# Mutating a minibinder against a Zobellia GIN domain

The target is a GIN domain-containing protein from Zobellia roscoffensis.

Target sequence: MRTDLGNVKMYKNATAILEGTTYELYANLFENSKLKSEKLEAEAVYLTIEESATADVHPTKTIQLTSSGSARTHLYGEAKVEILDFLDTSELHKEK

Starting binder: DRKSRKAVNKLAEAFFNMLMEKYGEITMTSSQEDGVYTVKMVAEDDDGNKAYVWIRAKDGIVRVKYISEDGDLEFEFPVN

Folding the sequences together gives this model.
């Protein structure tokens, strides 16, 4: 398991909880990893999420999503969404 | 098939962003079966009104259906 605050990369059954504010968040989630960053307000989020991973993210301006497998992304806020890939049985949920 | 997938992704992006302007909750899912790529959306506002988007790519043709309380539309186009 490994996490990198500038570039978050998560594998296996890793779970990370991030809070605060940042300009950019680059996250790559694989396998059964879970990112709980709804309390981290990031201006731009760049998310790659695959397999069975789950991410809670709170972009304030933009999010770029690459999703595949049965990955699930929970979007907080109303940032502009860009979809690069949305393959297999991907899910994207806008939350209140 | 790559061109069709990109067209569906761009349409899904456009509809998702449009729906966020009016609806507080949206669920978007994709599926692939027998060479058919589909993206679906269900959106709901605070009053329980719903909107549905269905985008399908098959055999180089992208088809879109949008159902809402304000009306329905559907259209299709080929992707080369």
């Amino acid at each position: 398991m490994r996490t990198d605050l500038g570039n978050v990369k998560m594998y296996k059954n890793a779970t990370a909880i991030l809070e605060g504010t940042t300009y950019e968040l680059y996250a790559n989630l694989f396998e059964n990893s879970k990112l709980k960053s709804e309390k981290l307000e990031a201006e731009a989020v760049y998310l790659t999420i695959e397999e069975s991973a789950t991410a809670d993210v709170h972009p304030t301006k933009t999010i770029q999503l690459t999703s595949s497998g049965s990955a699930r992304t929970h979007l907080y806020g109303e940032a502009k969404v860009e979809i690069l890939d949305f393959l297999d049985t991907s899910e994207l949920h806008k939350e209140k | 098939d790559r061109k069709s997938r990109k067209a569906v992704n761009k349409l899904a992006e456009a509809f998702f962003n449009m729906l966020m302007e009016k609806y507080g909750e949206i669920t978007m899912t994709s599926s692939q079966e027998d060479g058919v790529y589909t993206v679906k959306m269900v959106a709901e506002d605070d009053d329980g009104n719903k909107a549905y988007v269905w985008i399908r790519a098959k055999d180089g043709i992208v088809r879109v259906k949008y159902i809402s309380e304000d009306g329905d539309l559907e259209f299709e186009f080929p992707v080369n």

All structures and binding outcomes here are computed predictions, not measurements.

## 1. F16P and Q32L

Phe16, in the binder's first helix, nestles against target Leu75, Val81, Leu92 and Lys94, while binder Gln32 grazes target Leu87 and Asp88. Predicted binding after these mutations is far weaker, and no reliable complex emerges. Proline probably disrupts the helix as well as removing a hydrophobic anchor, though Q32L may contribute.

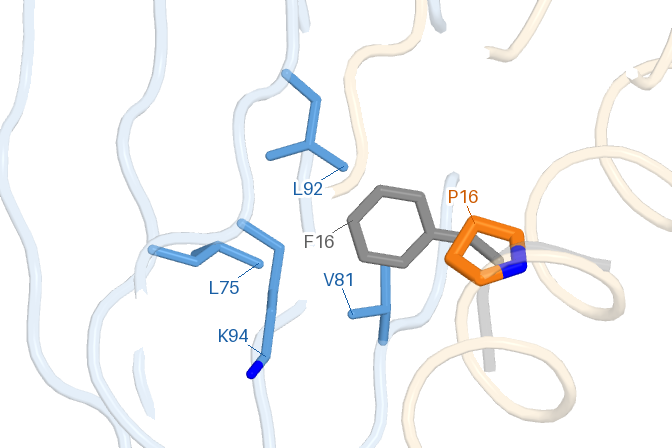
F16P beside target Leu75, Val81, Leu92 and Lys94, with the old side chain gray, the new one orange and target residues blue. The close-ups each come from a single predicted structure, whose polar contacts are dashed; the discussion ignores those that don't recur across predictions.

## 2. E13W and S30Q

Binder Glu13 lies against target Glu82 and Ile83, hydrogen bonding to the Ile83 backbone. Ser30, on the binder's first strand, bonds to the backbone of the target's Phe86–Ser90 loop. When both mutations enter the current lead, predicted binding is greatly weakened. The binder has no dependable placement, perhaps because larger side chains cannot fit these backbone-facing sites.

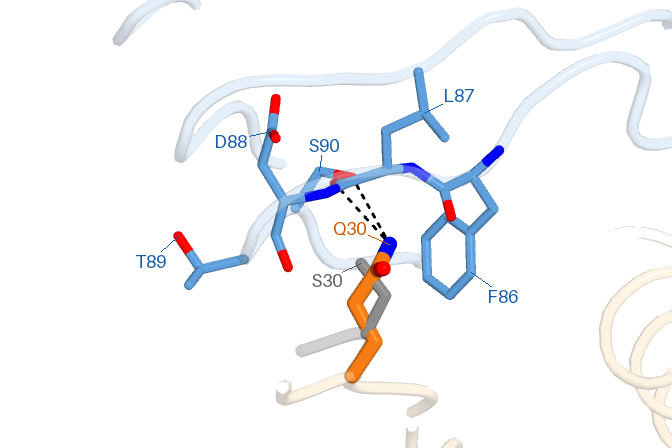
S30Q with target residues Phe86 through Ser90.

## 3. E13D and Y23D

Binder Glu13 sits near the like-charged target Glu82, and binder Tyr23, in a loop, brushes target Lys94. The likely effect of these mutations is that binding gets weaker. Asp13 keeps the Ile83 bond and escapes Glu82 but loses its packing, while Asp23 approaches target Glu78. Lost packing and new repulsion could both matter.

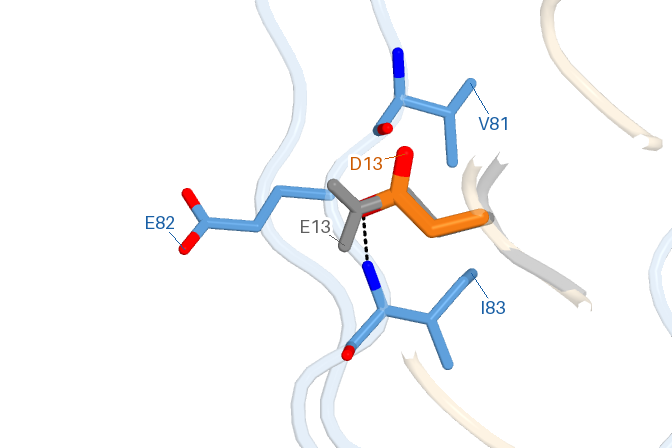
E13D with target Val81, Glu82 and Ile83.

## 4. K10W, E13W and I26A

On the binder's helix, Lys10 skims target Glu82 and Glu13 holds Ile83. Strand residue Ile26 meets target Lys94 through both backbone and side chain. With these mutations built in, the target is expected to find a much looser partner. No trustworthy complex forms. E13W is shared with variant 2, which makes it a suspect, but it is never tested alone.

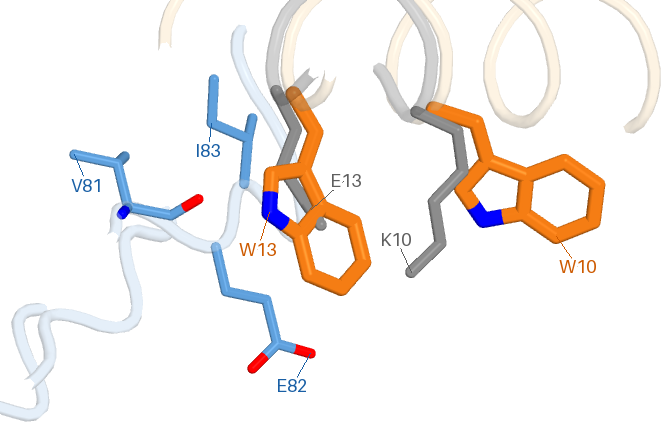
E13W and K10W with target Val81, Glu82 and Ile83.

## 5. N17Q and M20Q

Binder helix residues Asn17 and Met20 both touch target Val81. Asn17 also bonds to its backbone, and Met20 reaches target Lys94. The modelled effect on binding is detrimental. Gln20 finds the target's Ala79 backbone, but neither glutamine holds Val81, so the new bond seemingly cannot repay the lost contacts.

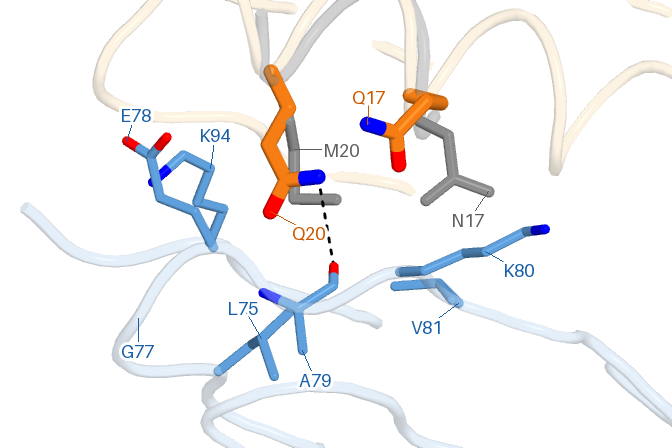
M20Q and N17Q near target Glu78, Ala79, Lys80, Val81 and Lys94.

## 6. N9R and M20F

On the binder's helix, Asn9 touches target Ile83 and bonds to the Leu84 backbone, while Met20 covers Val81 and Lys94. Computed binding after these mutations is weaker. Both replacements keep those partners and add others, but binder Gly24 loses its bond to Lys94 and binder Tyr37 its packing with Phe86. The extra bulk may shift the fit.

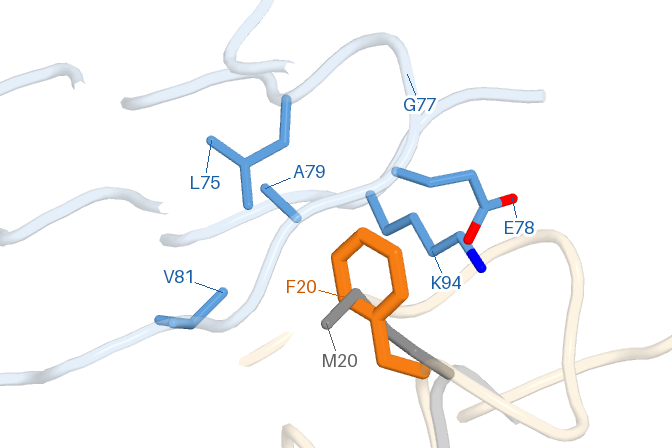
M20F near target Glu78, Val81 and Lys94.

## 7. T27I and Q32E

Binder Thr27 touches and hydrogen bonds to target His93, and binder Gln32 lies at the fringe near Leu87 and Asp88. Introducing both mutations leaves predicted binding essentially unchanged. Ile27 still rests on His93 without the bond, and Glu32 only grazes Asp88. The bond appears dispensable, perhaps because isoleucine retains threonine's strand-friendly branched shape.

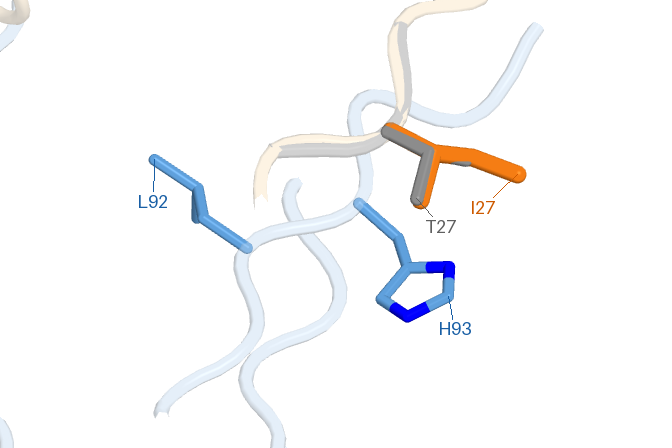
T27I with target Leu92 and His93.

## 8. K10Y and G24D

Binder Lys10 hardly reaches target Glu82, and binder loop residue Gly24 bonds through its backbone to target Lys94. The likely effect is that binding gets neither stronger nor weaker. Tyr10 makes no lasting contact, while Asp24 keeps the bond and touches Lys96. The lead remains the starting design.

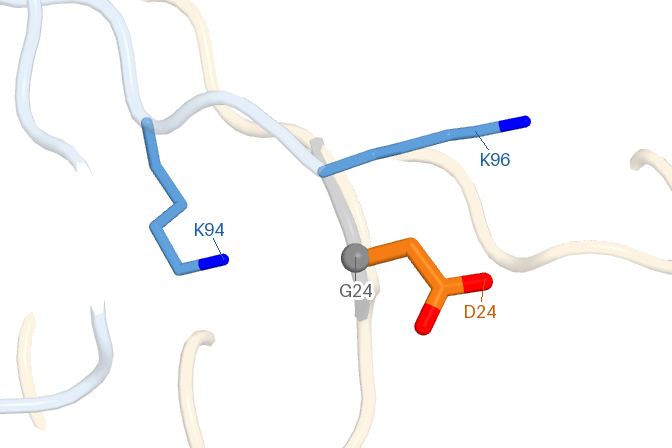
G24D with target Lys94 and Lys96.

## 9. T27I and Y37R

Binder Thr27 bonds to target His93. Tyr37, on the binder's second strand, leans on target Phe86 and bonds to its backbone. With these mutations, the target is predicted to find a tighter partner, and both are carried forward.

Ile27 stays against His93, and Arg37 keeps the backbone bond without the packing. Binder Asn9 gains a bond to target Asp85, although binder Ser30 loses some loop bonds. Variant 7 hints that Y37R matters more, possibly because a positive charge suits a loop bearing Asp85 and Asp88.

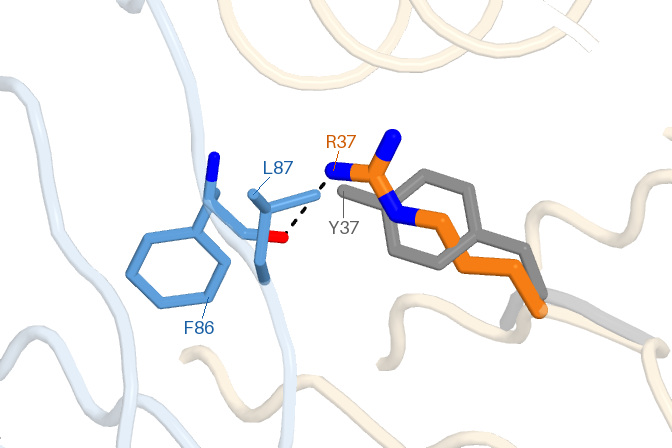
Y37R with target Phe86 and Leu87.

## 10. N17Q and G24D

Binder Asn17 touches target Val81 and bonds to its backbone, while binder Gly24 bonds to Lys94. The predicted effect on binding is unfavorable. Gln17 keeps its bond but leans toward Lys80, and Asp24 loses its bond. N17Q also appears in the weaker variant 5, suggesting that the shorter amide fits better, though G24D may share the blame.

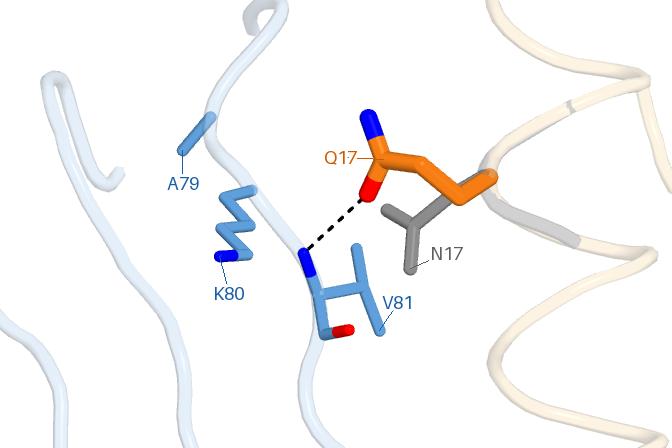
N17Q with target Ala79, Lys80 and Val81.

## 11. R5Y, E25D and R37W

In the current lead, Arg5 forms a salt bridge with target Asp85 and touches Leu87, Glu25 lies against Lys96, and Arg37 bonds to the Phe86 backbone. Modelled binding after these mutations is weaker. Asp25 gains a salt bridge to Lys96, but both aromatics merely touch Leu87, and binder Asn9 releases Asp85. The acidic loop seems to prefer positive hydrogen-bond donors.

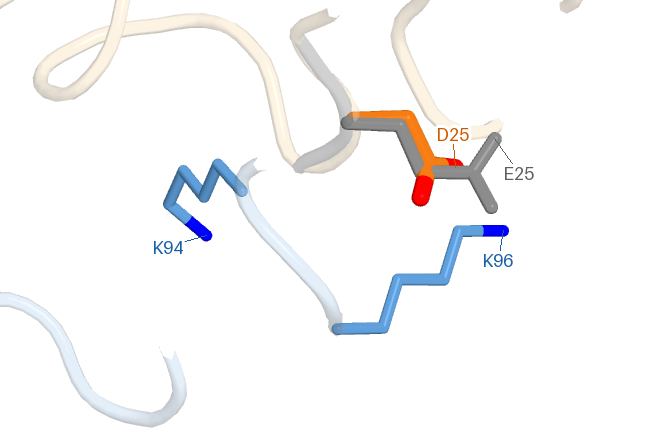
E25D with target Lys94 and Lys96.

## 12. E25R and M28A

On the binder's first strand, Glu25 touches target Lys96, while Met28 contacts Phe86 and Leu92 and pairs with the Leu92 backbone. Adding these mutations to the current lead leaves computed binding about the same, so neither is kept. Arg25 puts like charge near Lys96. Ala28 loses side-chain contact with Leu92 but retains the pairing and Phe86, suggesting that methionine's length is unnecessary.

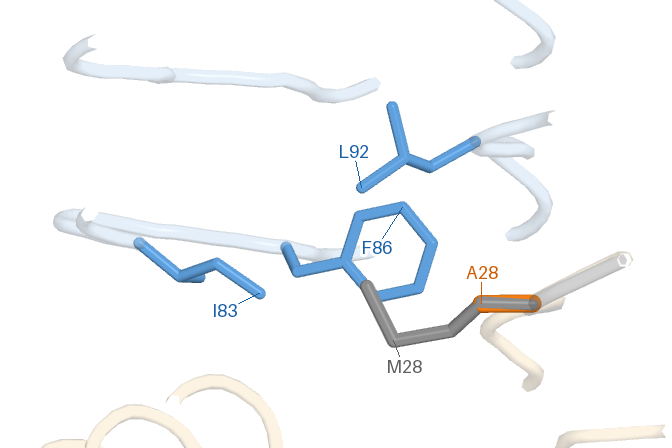
M28A with target Ile83, Phe86 and Leu92.

## 13. M28A and E74A

Binder Met28 sits against target Phe86 and Leu92, whereas Glu74, on the binder's fifth strand, has no persistent target contact. The likely effect is that binding gets stronger, and both mutations join the lead.

Ala28 behaves as before, and Ala74 stays off the interface, so the contacts do not explain the gain. E25R may have masked a benefit of M28A in variant 12, or E74A may help indirectly.

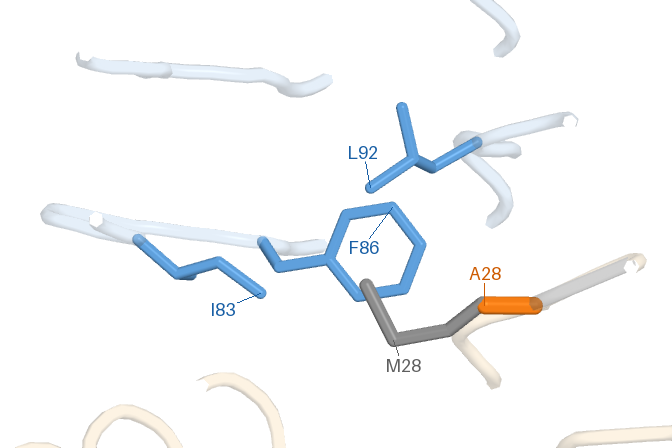
M28A with target Ile83, Phe86 and Leu92.

## 14. E13N, S31K and D46W

Binder Glu13 engages target Glu82 and Ile83, Ser31 pairs with the Asp88 backbone, and loop residue Asp46 forms a salt bridge with Lys96. Given these mutations, the target is expected to find a far looser partner. Asn13 and Lys31 preserve their contacts, but Trp46 makes none. The lost bridge is a plausible cause, alongside binder Phe16 leaving Lys94 and Met20 leaving Val81.

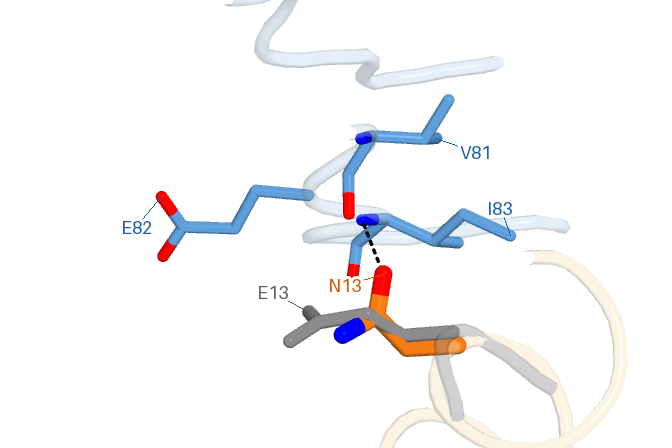
E13N with target Val81, Glu82 and Ile83.

## 15. F16L and S30N

Binder Phe16 spans target Val81, Leu92 and Lys94, and binder Ser30 bonds to the Phe86, Asp88 and Ser90 backbones. The computed effect on binding is detrimental. Leu16 no longer reaches Lys94, and both Asn30 and its neighbor Ser31 lose their bonds to Asp88. Leucine may underfill its site while asparagine crowds the loop.

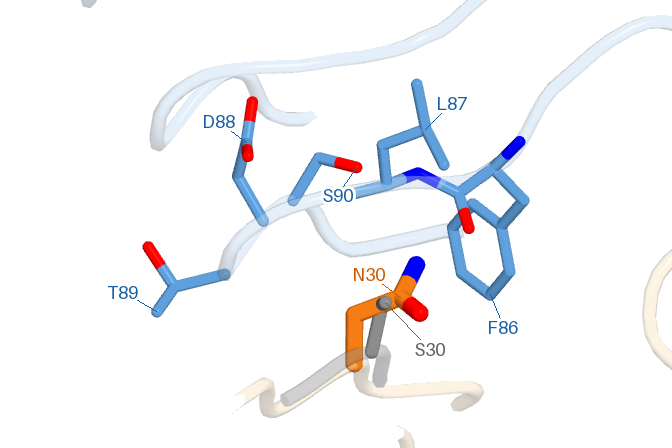
S30N with target residues Phe86 through Ser90.

## 16. G24P, K50L and Y52F

Binder Gly24 bonds through its backbone to target Lys94, while Lys50 and Tyr52, on the binder's third strand, make no sustained target contact. Predicted binding after these mutations is stronger, and all are kept. Pro24 retains the bond, and Leu50 and Phe52 remain off the interface. The contacts offer no explanation, although a stiffer loop or a better-packed binder could contribute.

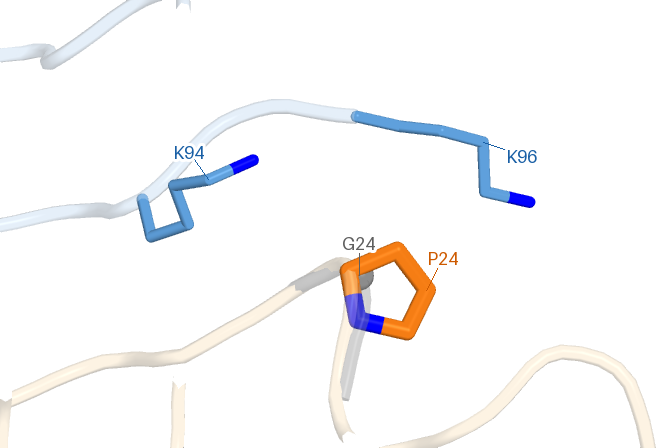
G24P with target Lys94 and Lys96.

## What this target wants

The best design is variant 16, which carries G24P, T27I, M28A, Y37R, K50L, Y52F and E74A and is predicted to bind far better than the start.

Final binder: DRKSRKAVNKLAEAFFNMLMEKYPEIIATSSQEDGVRTVKMVAEDDDGNLAFVWIRAKDGIVRVKYISEDGDLAFEFPVN

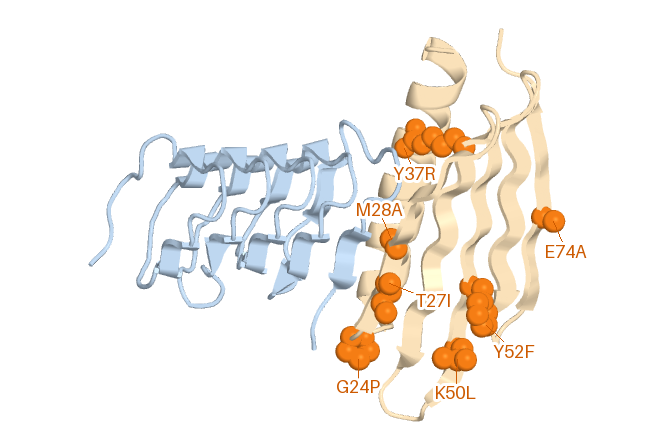
The final complex, with the target pale blue, the binder pale orange and side chains that differ from the start as orange spheres.

The predictions favor a binder strand that pairs through Ile26, Ala28, Ser30 and Ser31 with target Lys94, Leu92, Ser90 and Asp88. Alanine suffices at binder position 28, and a small hydroxyl seems best at 30.

On the binder's helix, they favor aromatic Phe16 and flexible, hydrophobic Met20 over target Val81 and Lys94. Asn9, Glu13 and Asn17 supply polar side chains sized to reach the target's Val81–Leu84 backbone. They also favor complementary charge: binder Arg5 and Arg37 by the acidic Asp85–Asp88 loop, and binder Asp46 by target Lys96.

Since every variant combines mutations, individual preferences remain inferences. The predictions argue against proline in the helix, replacing Glu13, lengthening Asn17 or Ser30, and exchanging those charged residues for aromatics.